# Substitutions in a minibinder against mannose-1-phosphate guanylyltransferase 1

The target was bacterial mannose-1-phosphate guanylyltransferase 1.

Target sequence: MREPVQRVAKPWGHELLIAHTESYVGKILVIEPGEALSLQLHRVKDETFHVVRGEIELVVEEEGVLVAQPLRPGESYRVPAGTRHRMIAGPEGCELFEVSTPHLEDVVRLEDRYGRS

Starting binder sequence: QRPRIEFPIEDFEGLTPAQDFAVSFVFYVYSNGGRYTEEEVRARARRKGLEDLDEAVAAVRRARAKFLERLREAQ

Backbone model:
């Protein structure tokens, strides 16, 4: 069965929703150079990121602290539910595969959207 | 090869738009040779729709100082 690919515009680039079933979601994230996702977590969504092109800085919660580390093409990182994480694209941007449990709207953003200095 | 750098959760949680921008900018600049000008900060902050460009520059300065401190601690 052919499946349509849905493109979703984002402030940092775009997503391609390439698979959505009752069992899993597959996305491609295209992040422009120096753009980033803000710090977030998922309540139930369990996901793995795999870097296809470019490099990212992954800021991710490990044992009570945030750990910043690069991920390069061919590397993967699993982000279980409840784990704070943020991704920042390097100077050439990046393309990531995301595979996850089927929880498209399960996002808790941990930023201050209104700038309360 | 760069070491893994640890941050307290509060360094990334509850950030204002200028602070969020500044964190991204510092990581981007570090991965791209580590040099920047205030003109570059203002230009990028303007493209991101930040209203207070002086605050964006100040936020970058503070975020960079913190990043370098954490990097030093990781070595």
């Amino acid at each position: 069965m052919r499946e349509p690919v849905q493109r979703v515009a984002k402030p940092w680039g775009h997503e391609l929703l390439i698979a959505h079933t009752e069992s899993y979601v597959g996305k491609i994230l295209v992040i422009e150079p120096g753009e980033a996702l803000s710090l977030q977590l998922h309540r139930v969504k369990d996901e793995t990121f795999h870097v296809v092109r470019g490099e990212i800085e992954l800021v991710v919660e490990e044992e009570g602290v945030l750990v910043a580390q690069p991920l390069r093409p061919g590397e993967s990182y699993r982000v279980p539910a409840g784990t704070r994480h943020r991704m920042i694209a390097g100077p050439e941007g990046c393309e990531l595969f995301e595979v996850s449990t089927p929880h498209l709207e399960d996002v808790v953003r941990l930023e201050d959207r209104y700038g309360r200095s | 090869q760069r070491p893994r750098i640890e941050f307290p959760i509060e360094d990334f949680e509850g950030l204002t738009p200028a602070q969020d921008f500044a964190v991204s900018f510092v990581f981007y600049v570090y991965s791209n040779g580590g040099r920047y000008t205030e003109e570059e900060v203002r230009a990028r902050a303007r493209r991101k729709g930040l209203e207070d460009l002086d605050e964006a520059v100040a936020a970058v300065r503070r975020a960079r100082a913190k990043f370098l401190e954490r990097l030093r601690e990781a070595q």

All structures and outcomes here are model predictions, and none has been checked by experiment.

## Round 1: F7V

Phe7, in the binder's strand, made a backbone hydrogen bond with target Leu66 and rested against target Ala68. Shrinking it to valine was computed to be strongly unfavorable. No reliable pose emerged, so the importance of the lost ring could only be inferred.

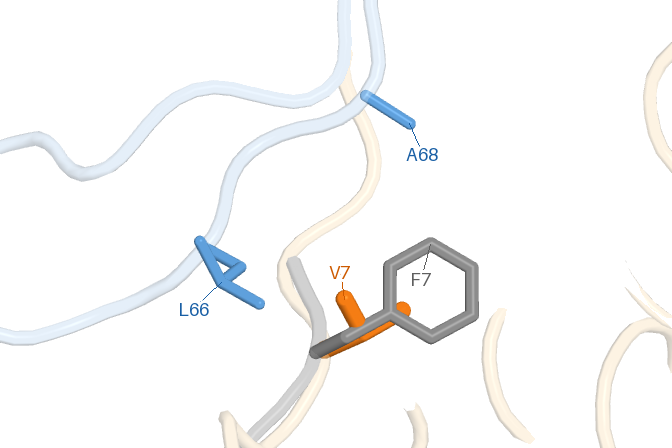
F7V beside target Leu66 and Ala68, with the old side chain gray, the new one orange and target residues blue. Here and below, any dashes link polar atoms that lie close in one sampled model; the description keeps to bonds found in a majority of the models.

## Round 2: I9R and D20R

The binder's loop residue Ile9 touched target Arg84, while Asp20, in its first helix, bonded to target Ser38 and Arg86. Two arginines in their place were computed to be strongly unfavorable. The pose was uncertain, but both added positive charge where target arginines had been partners, suggesting repulsion.

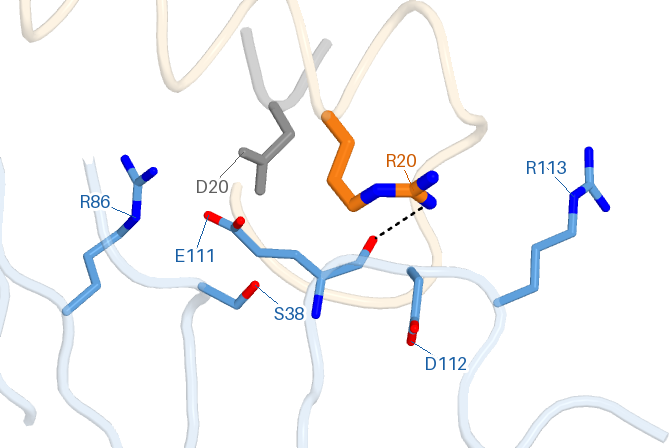
D20R with target Ser38, Arg86 and Glu111.

## Round 3: F7W

Tryptophan enlarged the binder's Phe7, the neighbor of target Leu66 and Ala68. The result was computed to be strongly unfavorable. The backbone bond survived but the Ala68 contact did not, perhaps because the larger ring fitted poorly.

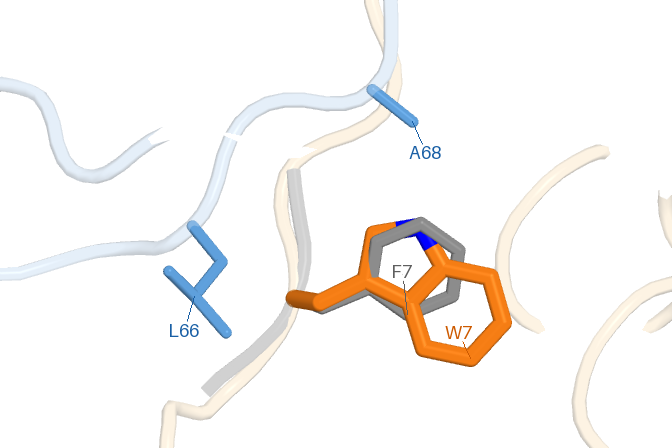
F7W with target Leu66 and Ala68.

## Round 4: E6R and S24V

Glu6, in the binder's strand, lay against target Val65, and Ser24, in its first helix, hydrogen-bonded to target Arg86. Computed to be favorable, this pair of substitutions became the incumbent, the best design so far.

Arg6 still touched Val65, Val24 met target Ala36 and Arg113, and binder Asp20 gained a salt bridge to Arg113 while losing its bond to target Ser38. Nonpolar packing may have helped, though neither substitution was tested alone.

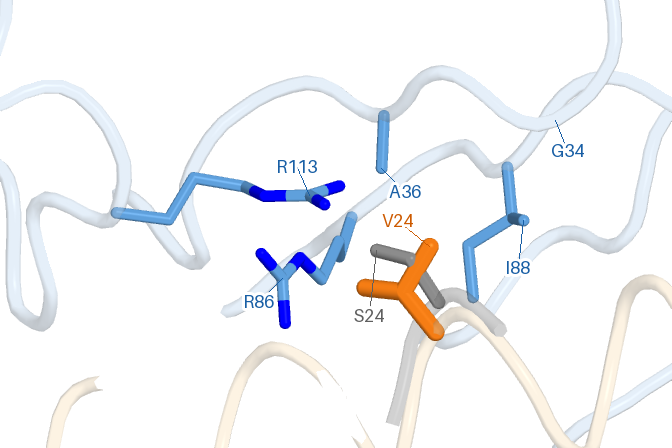
S24V with target Ala36, Arg86 and Arg113.

## Round 5: R6F and Y28L

The binder's Arg6 touched target Val65, and its helical Tyr28 covered target Gly34, Gly90 and Pro91. Together, the substitutions were computed to be unfavorable. Phe6 shifted to target Val67, and Leu28 reached only Gly34. Losing the aromatic cover over Pro91 was one plausible cost.

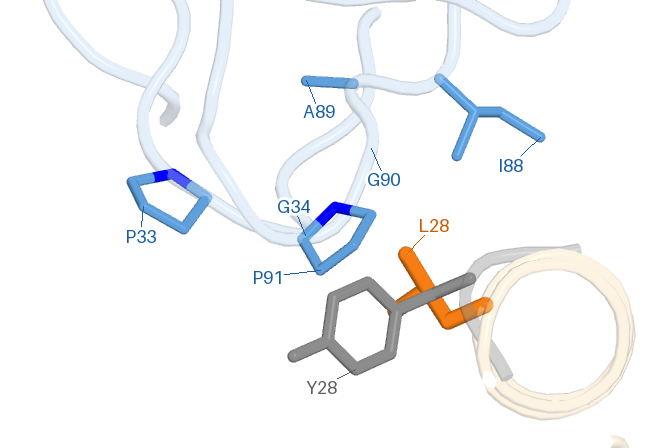
Y28L with target Gly34, Gly90 and Pro91.

## Round 6: R2I and F7M

Arg2, near the binder's amino terminus, formed a salt bridge with target Glu57 and contacted Ala68 and Pro70, while binder Phe7 adjoined target Leu66 and Ala68. Replacing both was computed to be strongly unfavorable. Ile2 touched Glu57 without pairing charges, and Met7 kept the old contacts. Either substitution could have contributed.

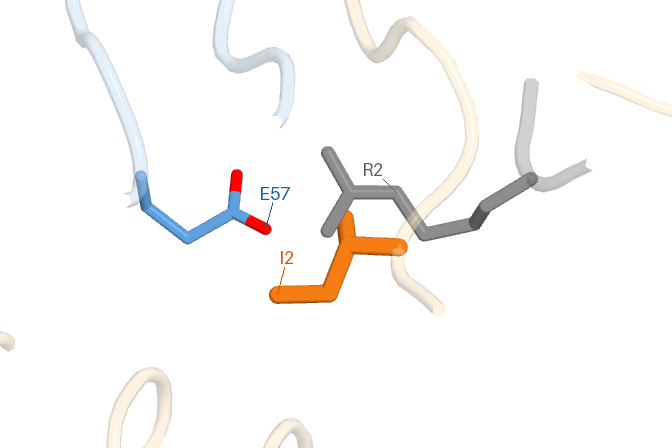
R2I with target Glu57, the old binder overlaid on the new pose.

## Round 7: F12L

The binder's loop residue Phe12 sat against target Val59 and Leu66. Leucine was computed to be favorable and joined the incumbent. Leu12 touched only Leu66, while binder Phe27 took up contact with Val59. The smaller side chain may have let its neighbor settle into this hydrophobic patch.

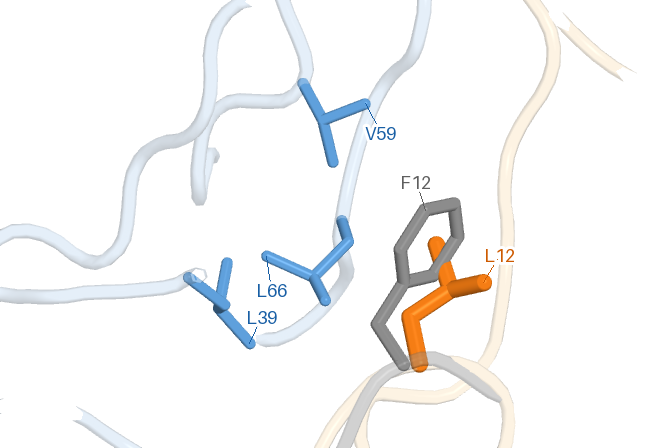
F12L with target Leu39, Val59 and Leu66.

## Round 8: R2Q

Glutamine replaced binder Arg2, which paired with target Glu57 and bonded to the backbone of Ala68. The change was computed to be about neutral, and the incumbent stayed. Gln2 lay against target Pro70, and binder Arg4 gained a hydrogen bond to target Gln69. The salt bridge appeared dispensable.

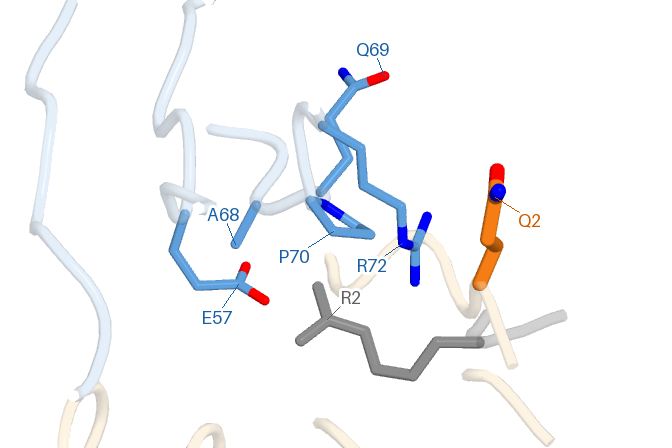
R2Q with target Glu57, Ala68 and Pro70.

## Round 9: E13H and R44S

The binder's loop residue Glu13 paired with target Arg84 and touched Leu39 and Leu110. Arg44, in its second helix, only grazed target Pro33 and Gly34. The double substitution was computed to be unfavorable.

His13 kept only Leu39, Ser44 made no lasting contact, and the binder loop lost its backbone bonds to target Leu110 and Asp112. Removing the acid may have loosened that loop.

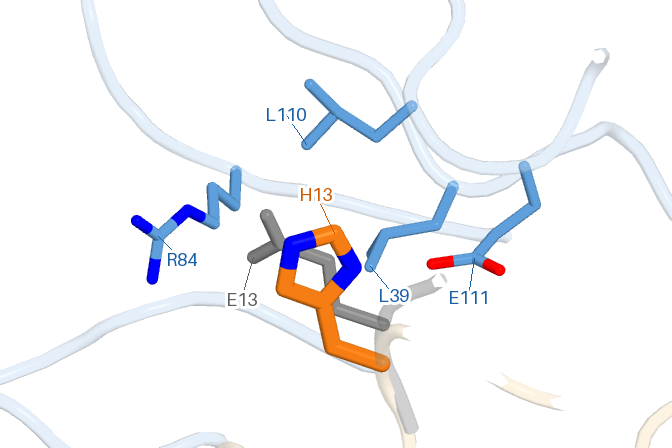
E13H with target Leu39, Arg84 and Leu110.

## Round 10: L15Q and K48F

The binder's loop residue Leu15 made a backbone bond to target Asp112, and Lys48, in its second helix, paired with target Glu35. Changing both was computed to be strongly unfavorable. Gln15 bonded to target Glu111, Phe48 met target Arg113, and binder Gly14 lost its bond to target Leu110. A shifted binding pose seemed a likely cause.

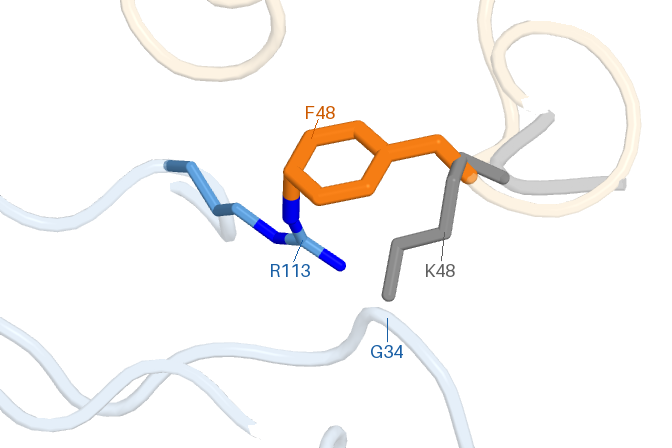
K48F with target Gly34 and Arg113, the old binder overlaid on the new pose.

## Round 11: F7W

Tryptophan was tried again at binder Phe7, still beside target Leu66 and Ala68, now with Arg6, Leu12 and Val24 in the binder. It was computed to be unfavorable. Trp7 kept only the backbone bond, and binder Phe27 lost target Val59, suggesting that extra bulk disturbed nearby packing.

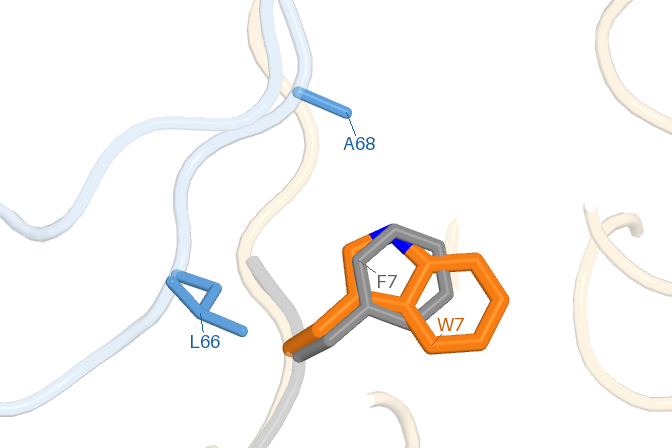
F7W with target Leu66 and Ala68.

## Round 12: F7M

Methionine alone now replaced binder Phe7 next to target Leu66 and Ala68, a change computed to be unfavorable. Met7 held the backbone bond but left Ala68, and binder Gly14 lost its bond to target Leu110. A flexible chain was probably a poor substitute for the ring's shape.

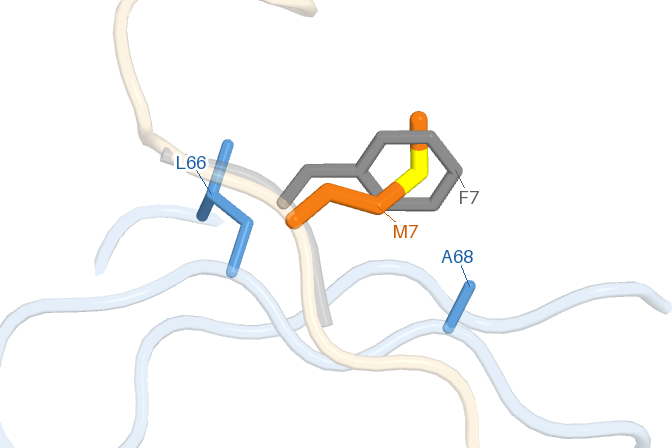
F7M with target Leu66 and Ala68.

## Round 13: V24D

The binder's Val24 rested on target Ala36. Aspartate there was computed to be unfavorable, although it kept that contact and added a salt bridge to target Arg86. Stripping water from a charge, close to the binder's own Asp20, may have cost more than the bridge returned.

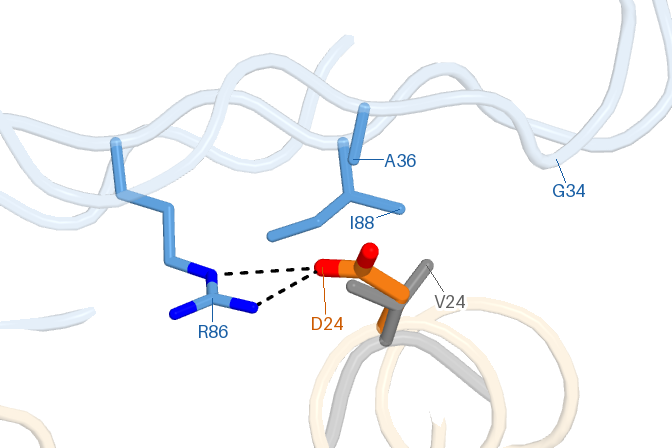
V24D with target Ala36 and Arg86.

## Round 14: F7S and G14R

Binder Phe7 adjoined target Leu66 and Ala68, and the loop residue Gly14 made a backbone bond to target Leu110. This combination was computed to be strongly unfavorable. Ser7 contacted only Leu66, and Arg14 found no stable partner. Losing the ring and the loop's bond could both have mattered.

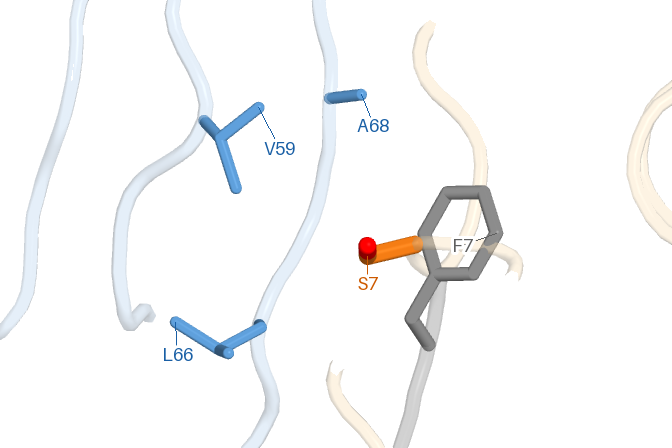
F7S with target Val59, Leu66 and Ala68.

## Round 15: S31M

Ser31, in the binder's first helix, just brushed target Gly90 and Pro91. Methionine was computed to be favorable and entered the incumbent. It reached target Ile56, Glu57, Ile88, Ala89 and Gly90, apparently covering surface that serine had left empty. Binder Phe7 lost target Ala68 here, so that contact alone could not explain the preference for phenylalanine.

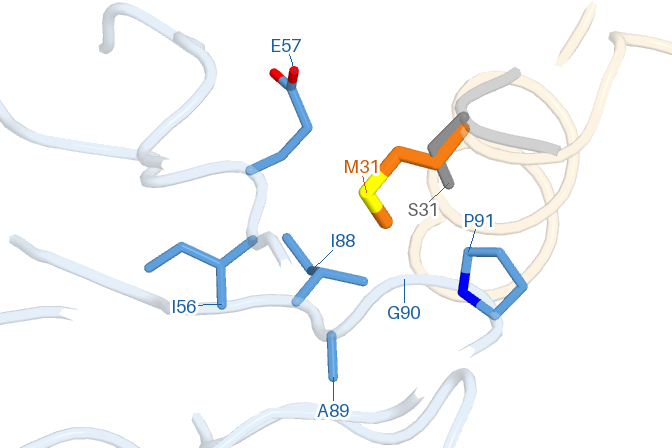
S31M with target Ile56, Glu57, Ile88, Ala89 and Gly90.

## Round 16: P17Y

Pro17, early in the binder's first helix, scarcely reached target Arg113. Tyrosine was computed to be strongly unfavorable. It lay against Arg113 and hydrogen-bonded to target Tyr114, while binder Met31 lost target Ile56. These contacts hardly explained the penalty, but proline's rigidity may have helped define the start of the helix.

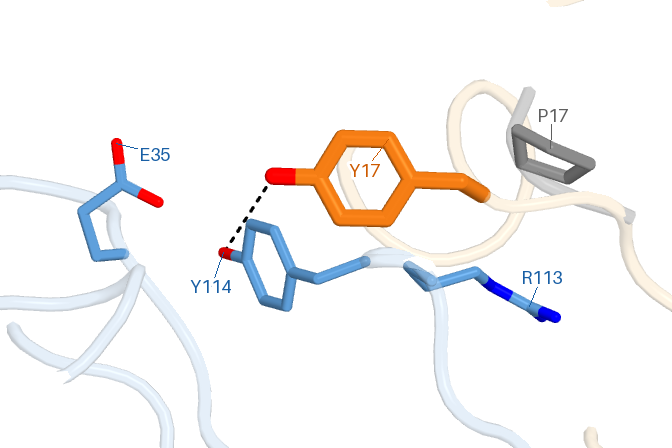
P17Y with target Arg113 and Tyr114, the old binder overlaid on the new pose.

## Round 17: F27M

The binder's helical Phe27 touched target Glu57, Val59, Ala68 and Ile88. Methionine was computed to make little difference and was not retained. It kept only Val59, while binder Met31 gained target Glu55. Another sizable nonpolar side chain seemed adequate here.

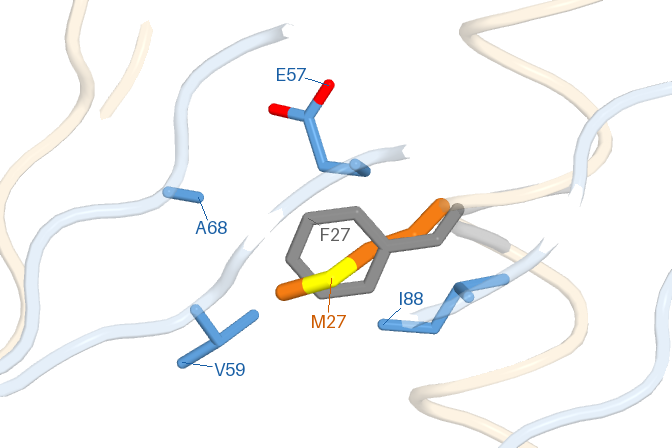
F27M with target Glu57, Val59, Ala68 and Ile88.

## Round 18: G14Y

Tyrosine replaced binder Gly14, whose backbone bonded to target Leu110. The effect was computed to be roughly neutral, leaving the incumbent unchanged. Tyr14 preserved the bond and lay against target Leu110 and Glu111, but binder Glu13 lost target Leu39 and Leu110. The gains and losses may have canceled.

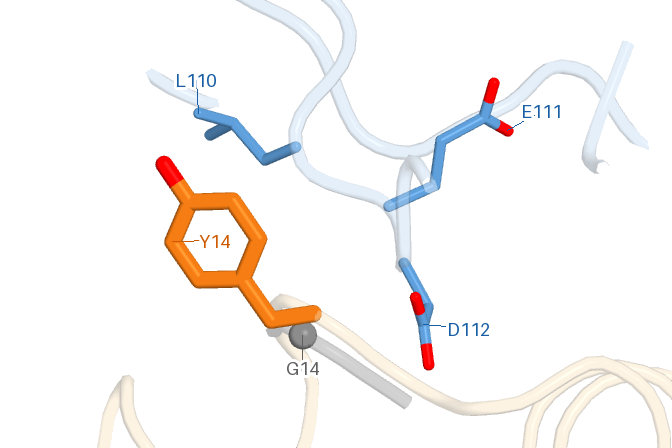
G14Y with target Leu110 and Glu111.

## The final design

The best design carried E6R, F12L, S24V and S31M. It was computed to be far more favorable than the start, with a confidently predicted interface.

Final binder sequence: QRPRIRFPIEDLEGLTPAQDFAVVFVFYVYMNGGRYTEEEVRARARRKGLEDLDEAVAAVRRARAKFLERLREAQ

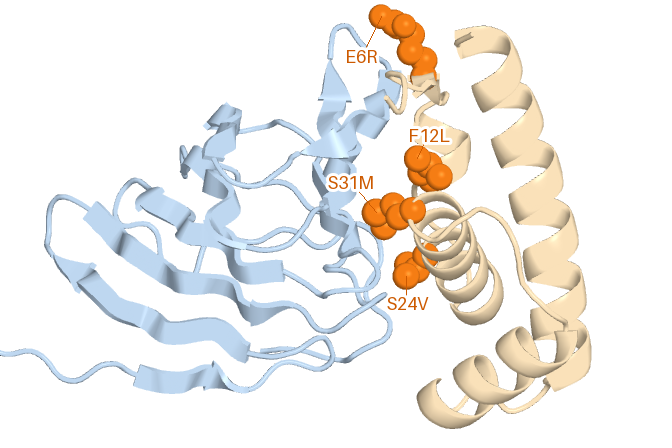
The final complex, with the target pale blue, the binder pale orange and the substituted side chains as orange spheres.

## What the predictions favored for this target

The predictions favored a binder strand whose residues 5 and 7 paired through their backbones with target Ala68 and Leu66. Phenylalanine was preferred at binder position 7 over every replacement tried. In the following loop, leucine suited position 12, and position 14 accepted glycine or tyrosine with its backbone bond to target Leu110 intact.

Along the binder's first helix, the models favored nonpolar packing: valine at 24 against target Ala36, phenylalanine or methionine at 27 against target Val59, and methionine at 31 reaching target Ile56 and Ile88. Binder Tyr28 over target Pro91 also seemed worth keeping, as did the salt bridges from binder Glu13, Asp20 and Lys48 to target Arg84, Arg86 and Glu35, although these residues were changed only in paired substitutions.

The predictions argued against aspartate at binder position 24, tyrosine in place of Pro17, and arginines together at 9 and 20. An added salt bridge or hydrogen bond did not by itself make a design more favorable.